Researcher: The target is a phosphoribosyltransferase domain-containing protein from Bacillota: MAKRFYELTVAGCARTLPIINLNDTLAIAGFVMLGDVELCEKCAHELAKKIPADTEIIMTAETKGIPLAAELARQIGMPYYITARKSVKAYMEDPIWVEDESITTMGKQRLYLMNTDIERIKGRRVLLLDDVISTGGSMTALRNLAAKAGGHVIGQAAVLAEGDAVRREDIIFLAELPLFAAE

The starting binder is a nanobody: EVQLVESGGGLVQPGGSLRLSCAASGFTSRILAMGWFRQAPGQEREFVALIIRSSGSTDYEDSAKGRFTISRDNAKNTVYLQMNSLKPEDTGVYFCAASVFGDNRDSAKIYWGQGTQVTVSS

In silico complex, binder last:
Amino acid sequence: MAKRFYELTVAGCARTLPIINLNDTLAIAGFVMLGDVELCEKCAHELAKKIPADTEIIMTAETKGIPLAAELARQIGMPYYITARKSVKAYMEDPIWVEDESITTMGKQRLYLMNTDIERIKGRRVLLLDDVISTGGSMTALRNLAAKAGGHVIGQAAVLAEGDAVRREDIIFLAELPLFAAE
Amino acid sequence: EVQLVESGGGLVQPGGSLRLSCAASGFTSRILAMGWFRQAPGQEREFVALIIRSSGSTDYEDSAKGRFTISRDNAKNTVYLQMNSLKPEDTGVYFCAASVFGDNRDSAKIYWGQGTQVTVSS
């Protein structure tokens, strides 16, 4: 379907990514870790070498970061990791939340944590994790949520940095991902 | 939200030149790309030129190649379109566009300026 492709090598894995128009001006390379066991395992392995050694808990948001967070936690011997949710579930008692920083539209998405997550975060050194960190996008909502739960964010990591993110010195990443003009 | 203000349009003779400017304000840190589209009466808005903010990479529609140059000043969140060797076919309203990721990197929004008229007299 896609007429353009971007060839990515990350963590020793070669993948052909479709370039997808988002609108009349902008396209991205479609990076998908969901279902990719080899990529997830090898990216987690390389990230384990780079993240702060004093990391105590890994935190991500649903959904795309979950397999990576689970695999990284497994590899470094952590019995838990934290997933911020995008909606309140019936089993959540007294969740805390923050608003997503994407304030270009009213009625923005919220990120939530439940009490058991809060207890695991409180007083801990937190690594924020995602599959891609991009221009203008940040893990600010996730960072604010961790701080609201009493966590101490010590780092931000991703497999890829996209756009202006490649120049950030406050993030850990394995490879770069360019932005593209729409065809 | 992003607001775009164009300037530099006008009436010019065939073969002449114009320089369009577009200044962005608001959530400018989230701008990924800026560019220009044009619309002649009774026609659809068509792509002219684009620049990717992070890399400076550019793209042009075929008839603009060699005649138009898009450039940027990221510190001022401003893009420019230098239009040389203008032809009557270039006549239209030129709109500035800026793309920003929506809620995540899977979607993007385009913000549009008010448009500036370019008229190339035959």

Where do they meet?

Modeller: The structures and binding effects here are predicted by computation, not measured in a laboratory. Numbering runs sequentially along each chain, without an antibody scheme.

The site includes the target's Leu22 to Leu26 loop, strand residues Ile28 and Val132, the region around Ile103, and the tail from Leu179 onward. Its charged residues include Lys64, Glu162 and Asp164. All three binder loops, CDR1, CDR2 and CDR3, reach it. Each step changes the best design so far, called the template.

Researcher: What does I52G+R105Q do?

Modeller: It is predicted to destabilize the complex severely, and the template stays. In the binder, CDR2's Ile52 rests on target Phe180, while CDR3's Arg105 touches target Val132, hydrogen-bonds to the Ala29 backbone and forms a salt bridge with Glu162. Glycine removes a side chain and glutamine a charge. Either loss could matter, but the variant cannot be placed reliably on the target.

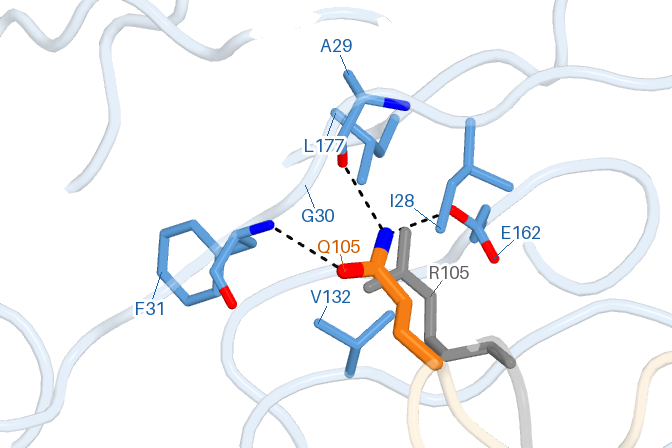
R105Q near target Ala29, Val132 and Glu162, with the old side chain gray, the new one orange and target residues blue. Throughout, dashed lines are the polar contacts of just the one model drawn; the text goes by what most predictions agree on, which may be fewer bonds.

Researcher: And S99Q+A108S, in CDR3?

Modeller: That ranks far lower and is dropped. Binder Ser99 hydrogen-bonds to target Asn23 and Thr25, and binder Ala108 lies against target Leu22. No dependable arrangement emerges for the variant. Glutamine may be too long for those bonds, or serine too polar beside the leucine.

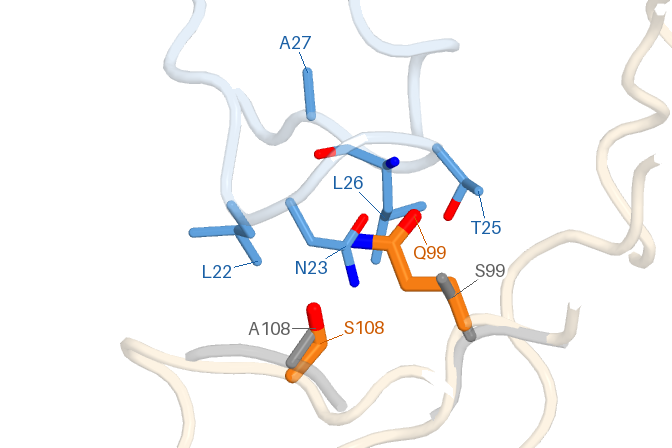
S99Q+A108S beside target Leu22, Asn23 and Thr25.

Researcher: How does L50F fare in CDR2?

Modeller: Predicted affinity decreases sharply, so binder Leu50 stays. It fits against target Thr25 and Ala181. Phenylalanine is also hydrophobic, so its larger, rigid ring may be the problem, though the variant's placement is too uncertain to show a clash.

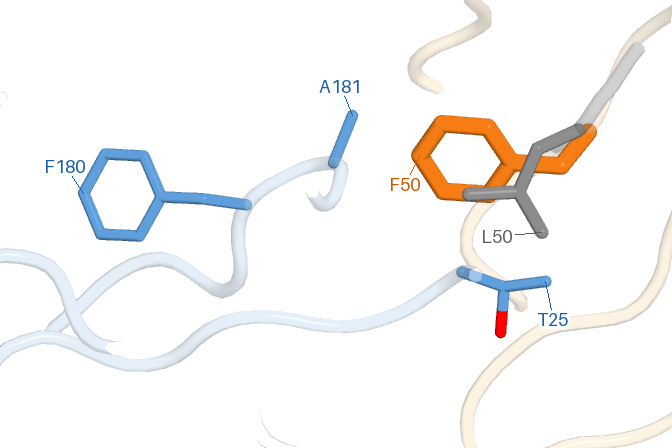
L50F with target Thr25, Phe180 and Ala181.

Researcher: What about S29D+G102L?

Modeller: The pair comes out ahead in the prediction and becomes the template. In CDR1, residue 29 only grazes target Thr135 and Gly136, before and after. In CDR3, Gly102 hardly reaches target Ser102, whereas leucine settles against Thr105. Binder Ser99 also gains contact with target Leu26, and binder Arg105 with target Ile28. Added packing is a plausible reason, but neither change is tested alone.

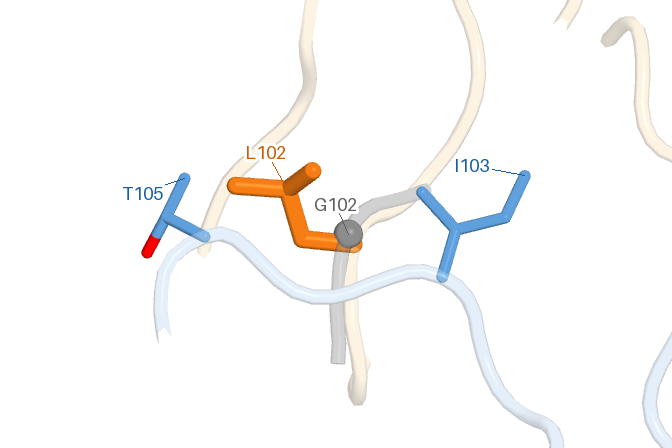
G102L near target Ile103 and Thr105.

Researcher: What follows from F101R+D103W in CDR3?

Modeller: It is predicted to be harmful and is not kept. Binder Phe101 lies against target Leu22, Leu26 and Ile28; arginine trades these for a hydrogen bond to Ser134 and a salt bridge with Glu162. Binder residue 103 leaves target Thr104 for a patch including Asp100, Gln109 and Leu111. Meanwhile, binder Arg105 loses its contacts with target Ile28 and Ala29 and approaches the like-charged Lys64. The gains apparently fail to repay the losses.

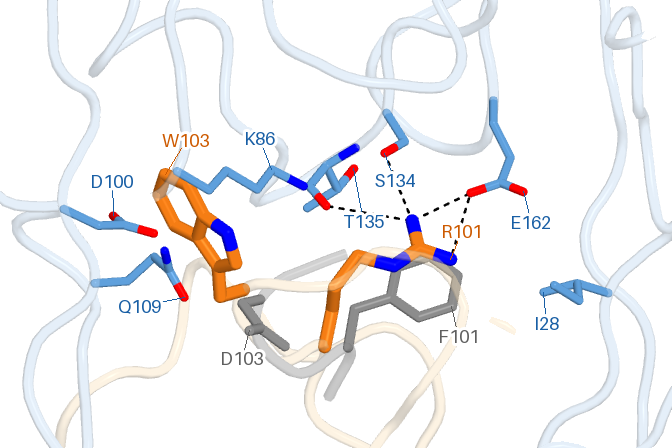
F101R+D103W among target Asp100, Gln109, Ser134 and Glu162.

Researcher: And R105Y by itself?

Modeller: It ranks far below the template, with no trustworthy bound structure, so binder Arg105 remains. Tyrosine could offer packing against target Ile28 and Val132, but has no positive charge for Glu162 and may miss the Ala29 backbone. This suggests that bulk alone is insufficient here.

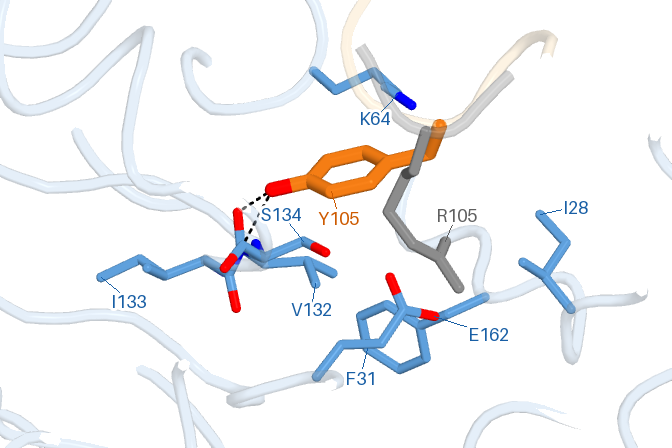
R105Y with target Ile28, Val132 and Glu162.

Researcher: Where does L50K+A97S land?

Modeller: Far behind in the prediction, and it is discarded. Binder Leu50 contacts target Thr25 and Ala181, while Ala97, at the start of CDR3, only brushes that threonine. Putting a charge into leucine's packed position could be costly, but the variant's placement is unresolved and the serine may share the blame.

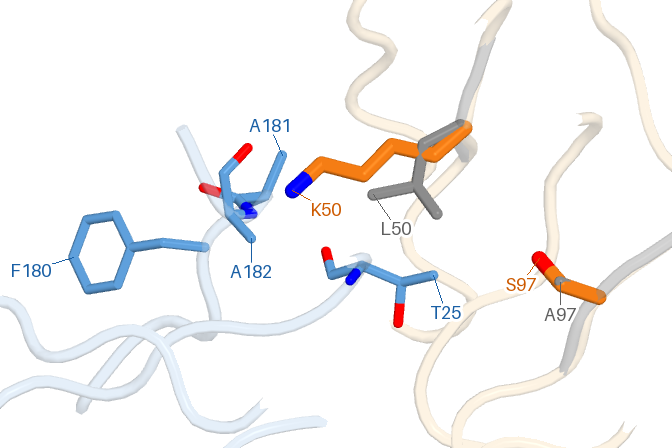
L50K+A97S near target Thr25, Phe180 and Ala181.

Researcher: What happens with R30L+I110E?

Modeller: Predicted affinity increases, and both changes enter the template. In CDR1, Arg30's hydrogen bond to the target Glu101 backbone gives way to leucine packing against Ile103. In CDR3, Ile110 simply rests on target Asn23, Asp24 and Thr25; glutamate adds hydrogen bonds to the Asp24 and Thr25 backbone and the Thr25 side chain. Together, these gains seem to outweigh repulsion from Asp24 and a lost backbone bond between binder Ala108 and target Asn23.

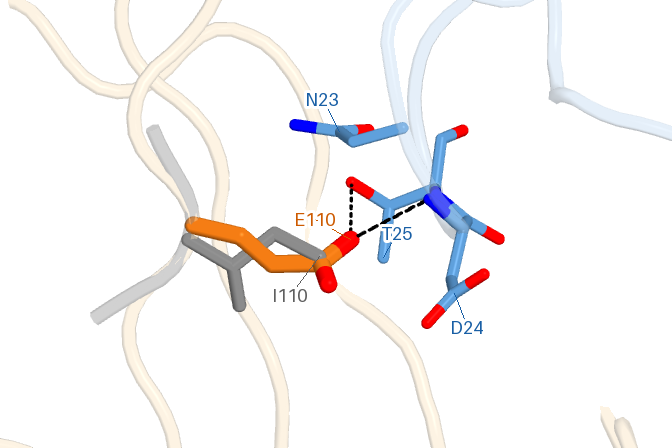
I110E beside target Asn23, Asp24 and Thr25.

Researcher: How about A33V in CDR1?

Modeller: It is predicted to be helpful and is carried forward. Alanine scarcely reaches target Thr25 and Leu26, while valine packs against both. Its extra methyl groups probably fill spare room beside that loop, although binder Asp59 loses contact with target Ala181.

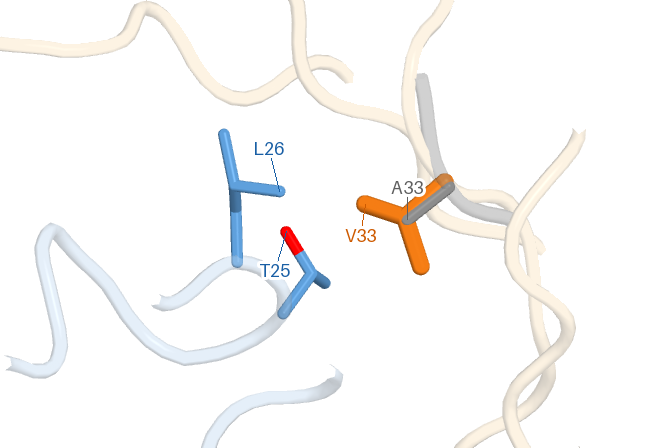
A33V with target Thr25 and Leu26.

Researcher: What is the effect of I52F+S99I?

Modeller: A large decrease in predicted affinity, so neither is kept. Binder Phe52 retains target Leu179 and Phe180 and adds Leu26 and Ala181. Binder Ile99 touches target Asn23, Thr25 and Leu26 but lacks serine's hydrogen-bonding hydroxyl. The binder's Leu32 also loses target Leu26, and its framework Phe37 loses target Asp24 and Thr25. Extra bulk may unseat this target loop even while creating contacts.

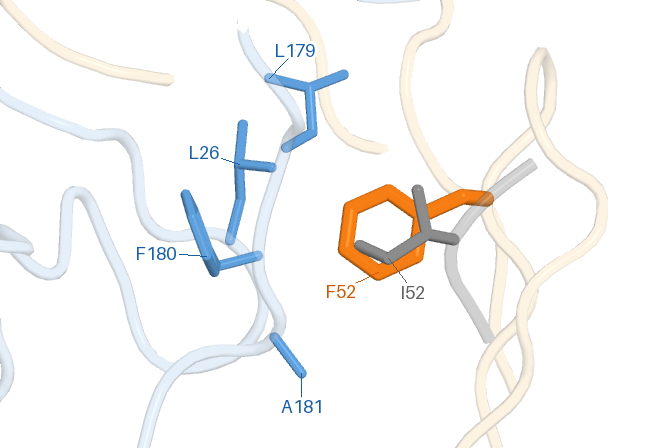
I52F among target Leu26, Leu179, Phe180 and Ala181.

Researcher: And F101T+S107F, both in CDR3?

Modeller: This step ranks lower, leaving the template as it is. Binder Phe101 now packs against target Leu22, Leu26, Ile28 and Leu179, whereas threonine only skims Ile103, Ser134 and Thr135. Binder residue 107 has marginal contact with target Leu22 either way. Losing the ring at 101 is the likelier cause, though the pair cannot establish that.

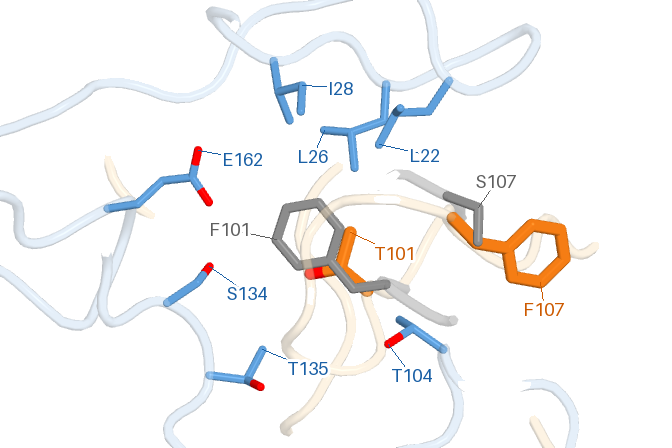
F101T+S107F near target Leu22, Leu26, Ile28 and Thr135.

Researcher: What does D106W+E110R give?

Modeller: Predicted affinity is about the same, and the template is retained. Binder residue 106, in CDR3, exchanges its salt bridge with target Lys64 for packing against Ile28, Gly30, Val32 and Lys64. Binder residue 110 exchanges its hydrogen bonds for a salt bridge with target Asp24. Some packing by binder Ser99, Phe101 and Arg105 also disappears, so gains and losses may cancel.

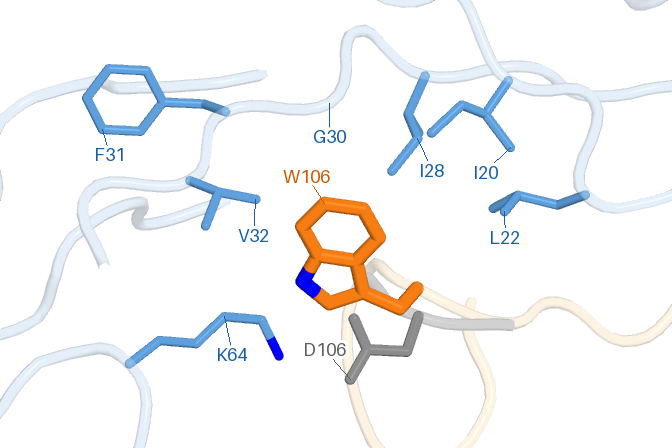
D106W with target Ile28, Gly30, Val32 and Lys64.

Researcher: How does F27V compare, in CDR1?

Modeller: It is predicted to be harmless, but brings no gain and is not adopted. Binder Phe27 leans on target Ile103, which the shorter valine hardly reaches, and binder Phe101 loses target Leu179. Neither contact appears essential.

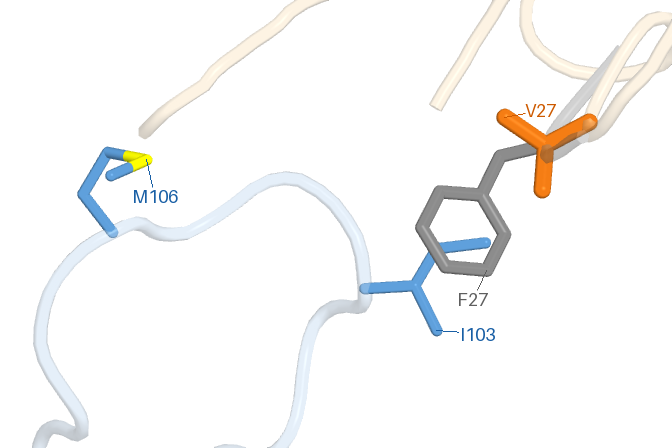
F27V near target Ile103 and Met106.

Researcher: What about F101S?

Modeller: It is predicted to destabilize the complex, so binder Phe101 stays. Serine gives up target Leu22, Leu26, Ile28 and Leu179 for a faint touch on Thr135, which binder Leu32 no longer contacts. This isolated change supports the inference that the hydrophobic patch needs a large nonpolar partner.

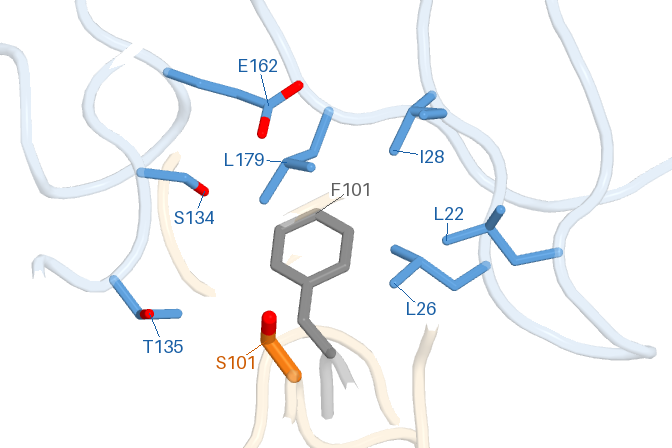
F101S with target Leu22, Leu26, Ile28 and Leu179.

Researcher: And F101W+L102K?

Modeller: The pair ranks about level, and the template holds. Binder Trp101 keeps target Leu26, Ile28 and Leu179, loses Leu22, and hydrogen-bonds to Ser134 and the Thr135 backbone. Binder Leu102, by now resting on target Met106, becomes a lysine that only brushes Thr104 and Thr105. Another aromatic ring seems able to cover the patch at 101.

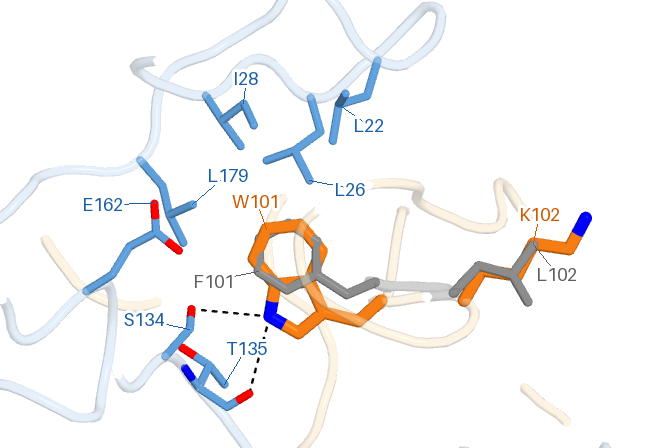
F101W+L102K among target Leu26, Ile28, Ser134 and Leu179.

Researcher: What comes of D106L?

Modeller: Little changes in predicted affinity, so binder Asp106 is kept. Leucine gives up the salt bridge with target Lys64 and makes only glancing contact with Leu22 and Ile28, while binder Arg105 loses its packing on the latter. The bridge may be worth little overall, perhaps because pairing charges costs them favorable contact with water.

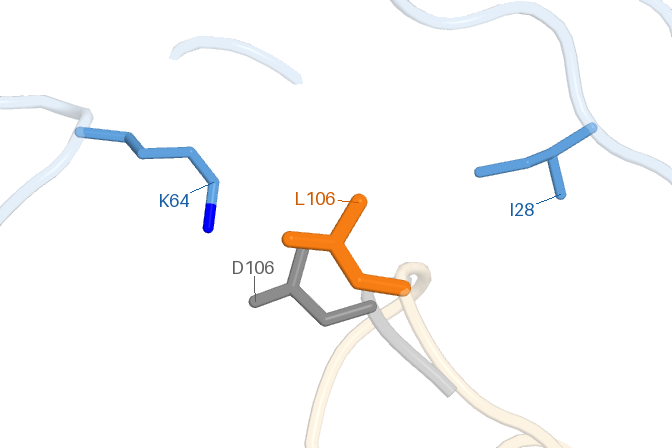
D106L beside target Ile28 and Lys64.

Researcher: How does I52M+F101N fare?

Modeller: It comes out far behind in the prediction and is set aside. Binder Met52 keeps target Leu179 and Phe180 and adds Ala181, but binder Asn101 leaves the hydrophobic patch and scarcely meets target Ser102 and Ile103. The binder's Ala108 and Glu110 also lose packing on target Leu22 and Thr25, respectively. The missing ring probably contributes, and methionine may add to the cost.

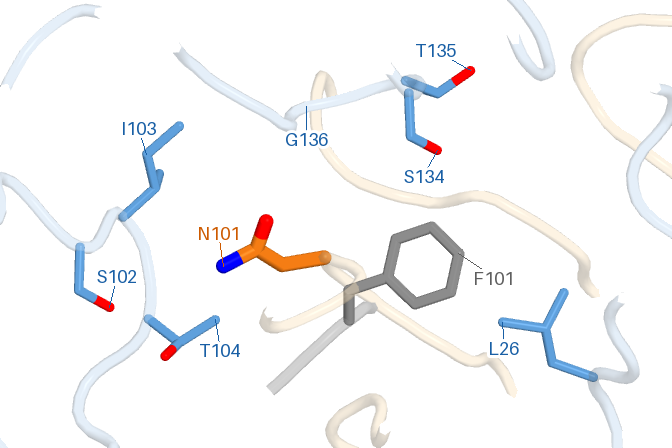
F101N near target Leu26, Ser102 and Ile103.

Researcher: And L102R?

Modeller: It ranks alongside the template, which stays. The binder's leucine packs against target Met106, whereas the arginine variant makes a backbone hydrogen bond with Thr104. Binder Phe101 also loses target Leu179. Position 102 apparently does not require a hydrophobic side chain.

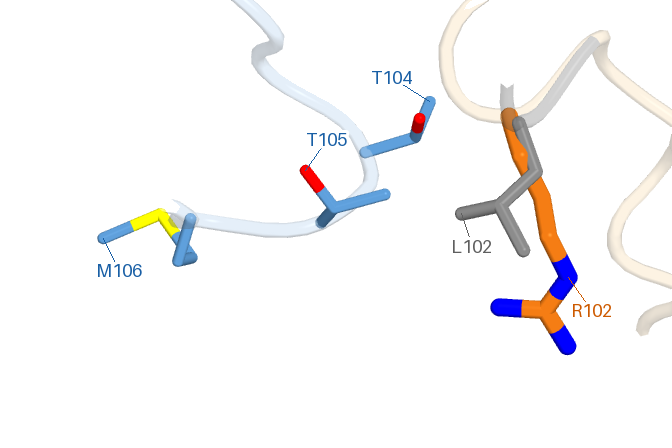
L102R with target Thr104, Thr105 and Met106.

Researcher: Which design is best overall?

Modeller: The one carrying S29D+R30L+A33V+G102L+I110E, which ranks far higher than the start in the prediction: EVQLVESGGGLVQPGGSLRLSCAASGFTDLILVMGWFRQAPGQEREFVALIIRSSGSTDYEDSAKGRFTISRDNAKNTVYLQMNSLKPEDTGVYFCAASVFLDNRDSAKEYWGQGTQVTVSS

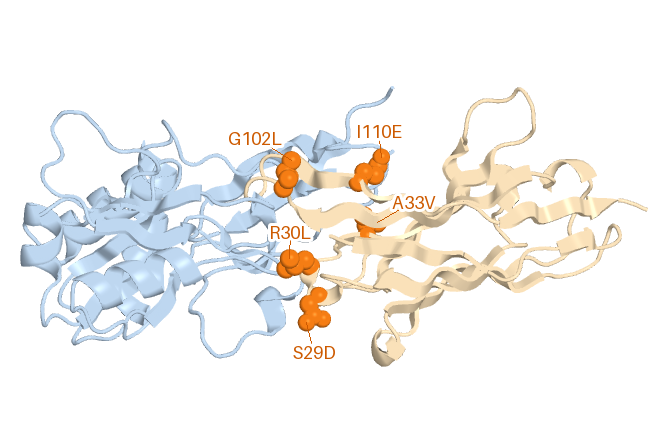
The whole final complex, with the target pale blue, the binder pale orange and side chains that differ from the start as orange spheres.

Researcher: What does this target want from a binder?

Modeller: The predictions favor a close fit around the target's Leu22 to Leu26 loop and the adjoining hydrophobic surface. That means an aromatic ring at binder position 101 against target Leu26 and Ile28, and arginine at binder position 105 to reach target Glu162 and the Ala29 backbone. Along the loop, they favor the binder's compact Val33 and small, hydrogen-bonding Ser99, with its aliphatic Leu50 and Ile52 against the target's tail. The evidence for 52 and 99 comes only from paired changes.

The binder's Asp29, Leu30, Leu102 and Glu110 belong to favorable pairs, so their individual worth is uncertain. Positions 27, 102 and 106 tolerate the alternatives tried, and arginine at 110 is tolerated alongside Trp106.

The predictions argue against small polar or charged replacements at binder position 101, giving up Arg105, putting a ring or a charge at 50, and enlarging Ser99. Added bulk looks useful where there is room, as at 33, and risky where it displaces existing contacts with the target loop.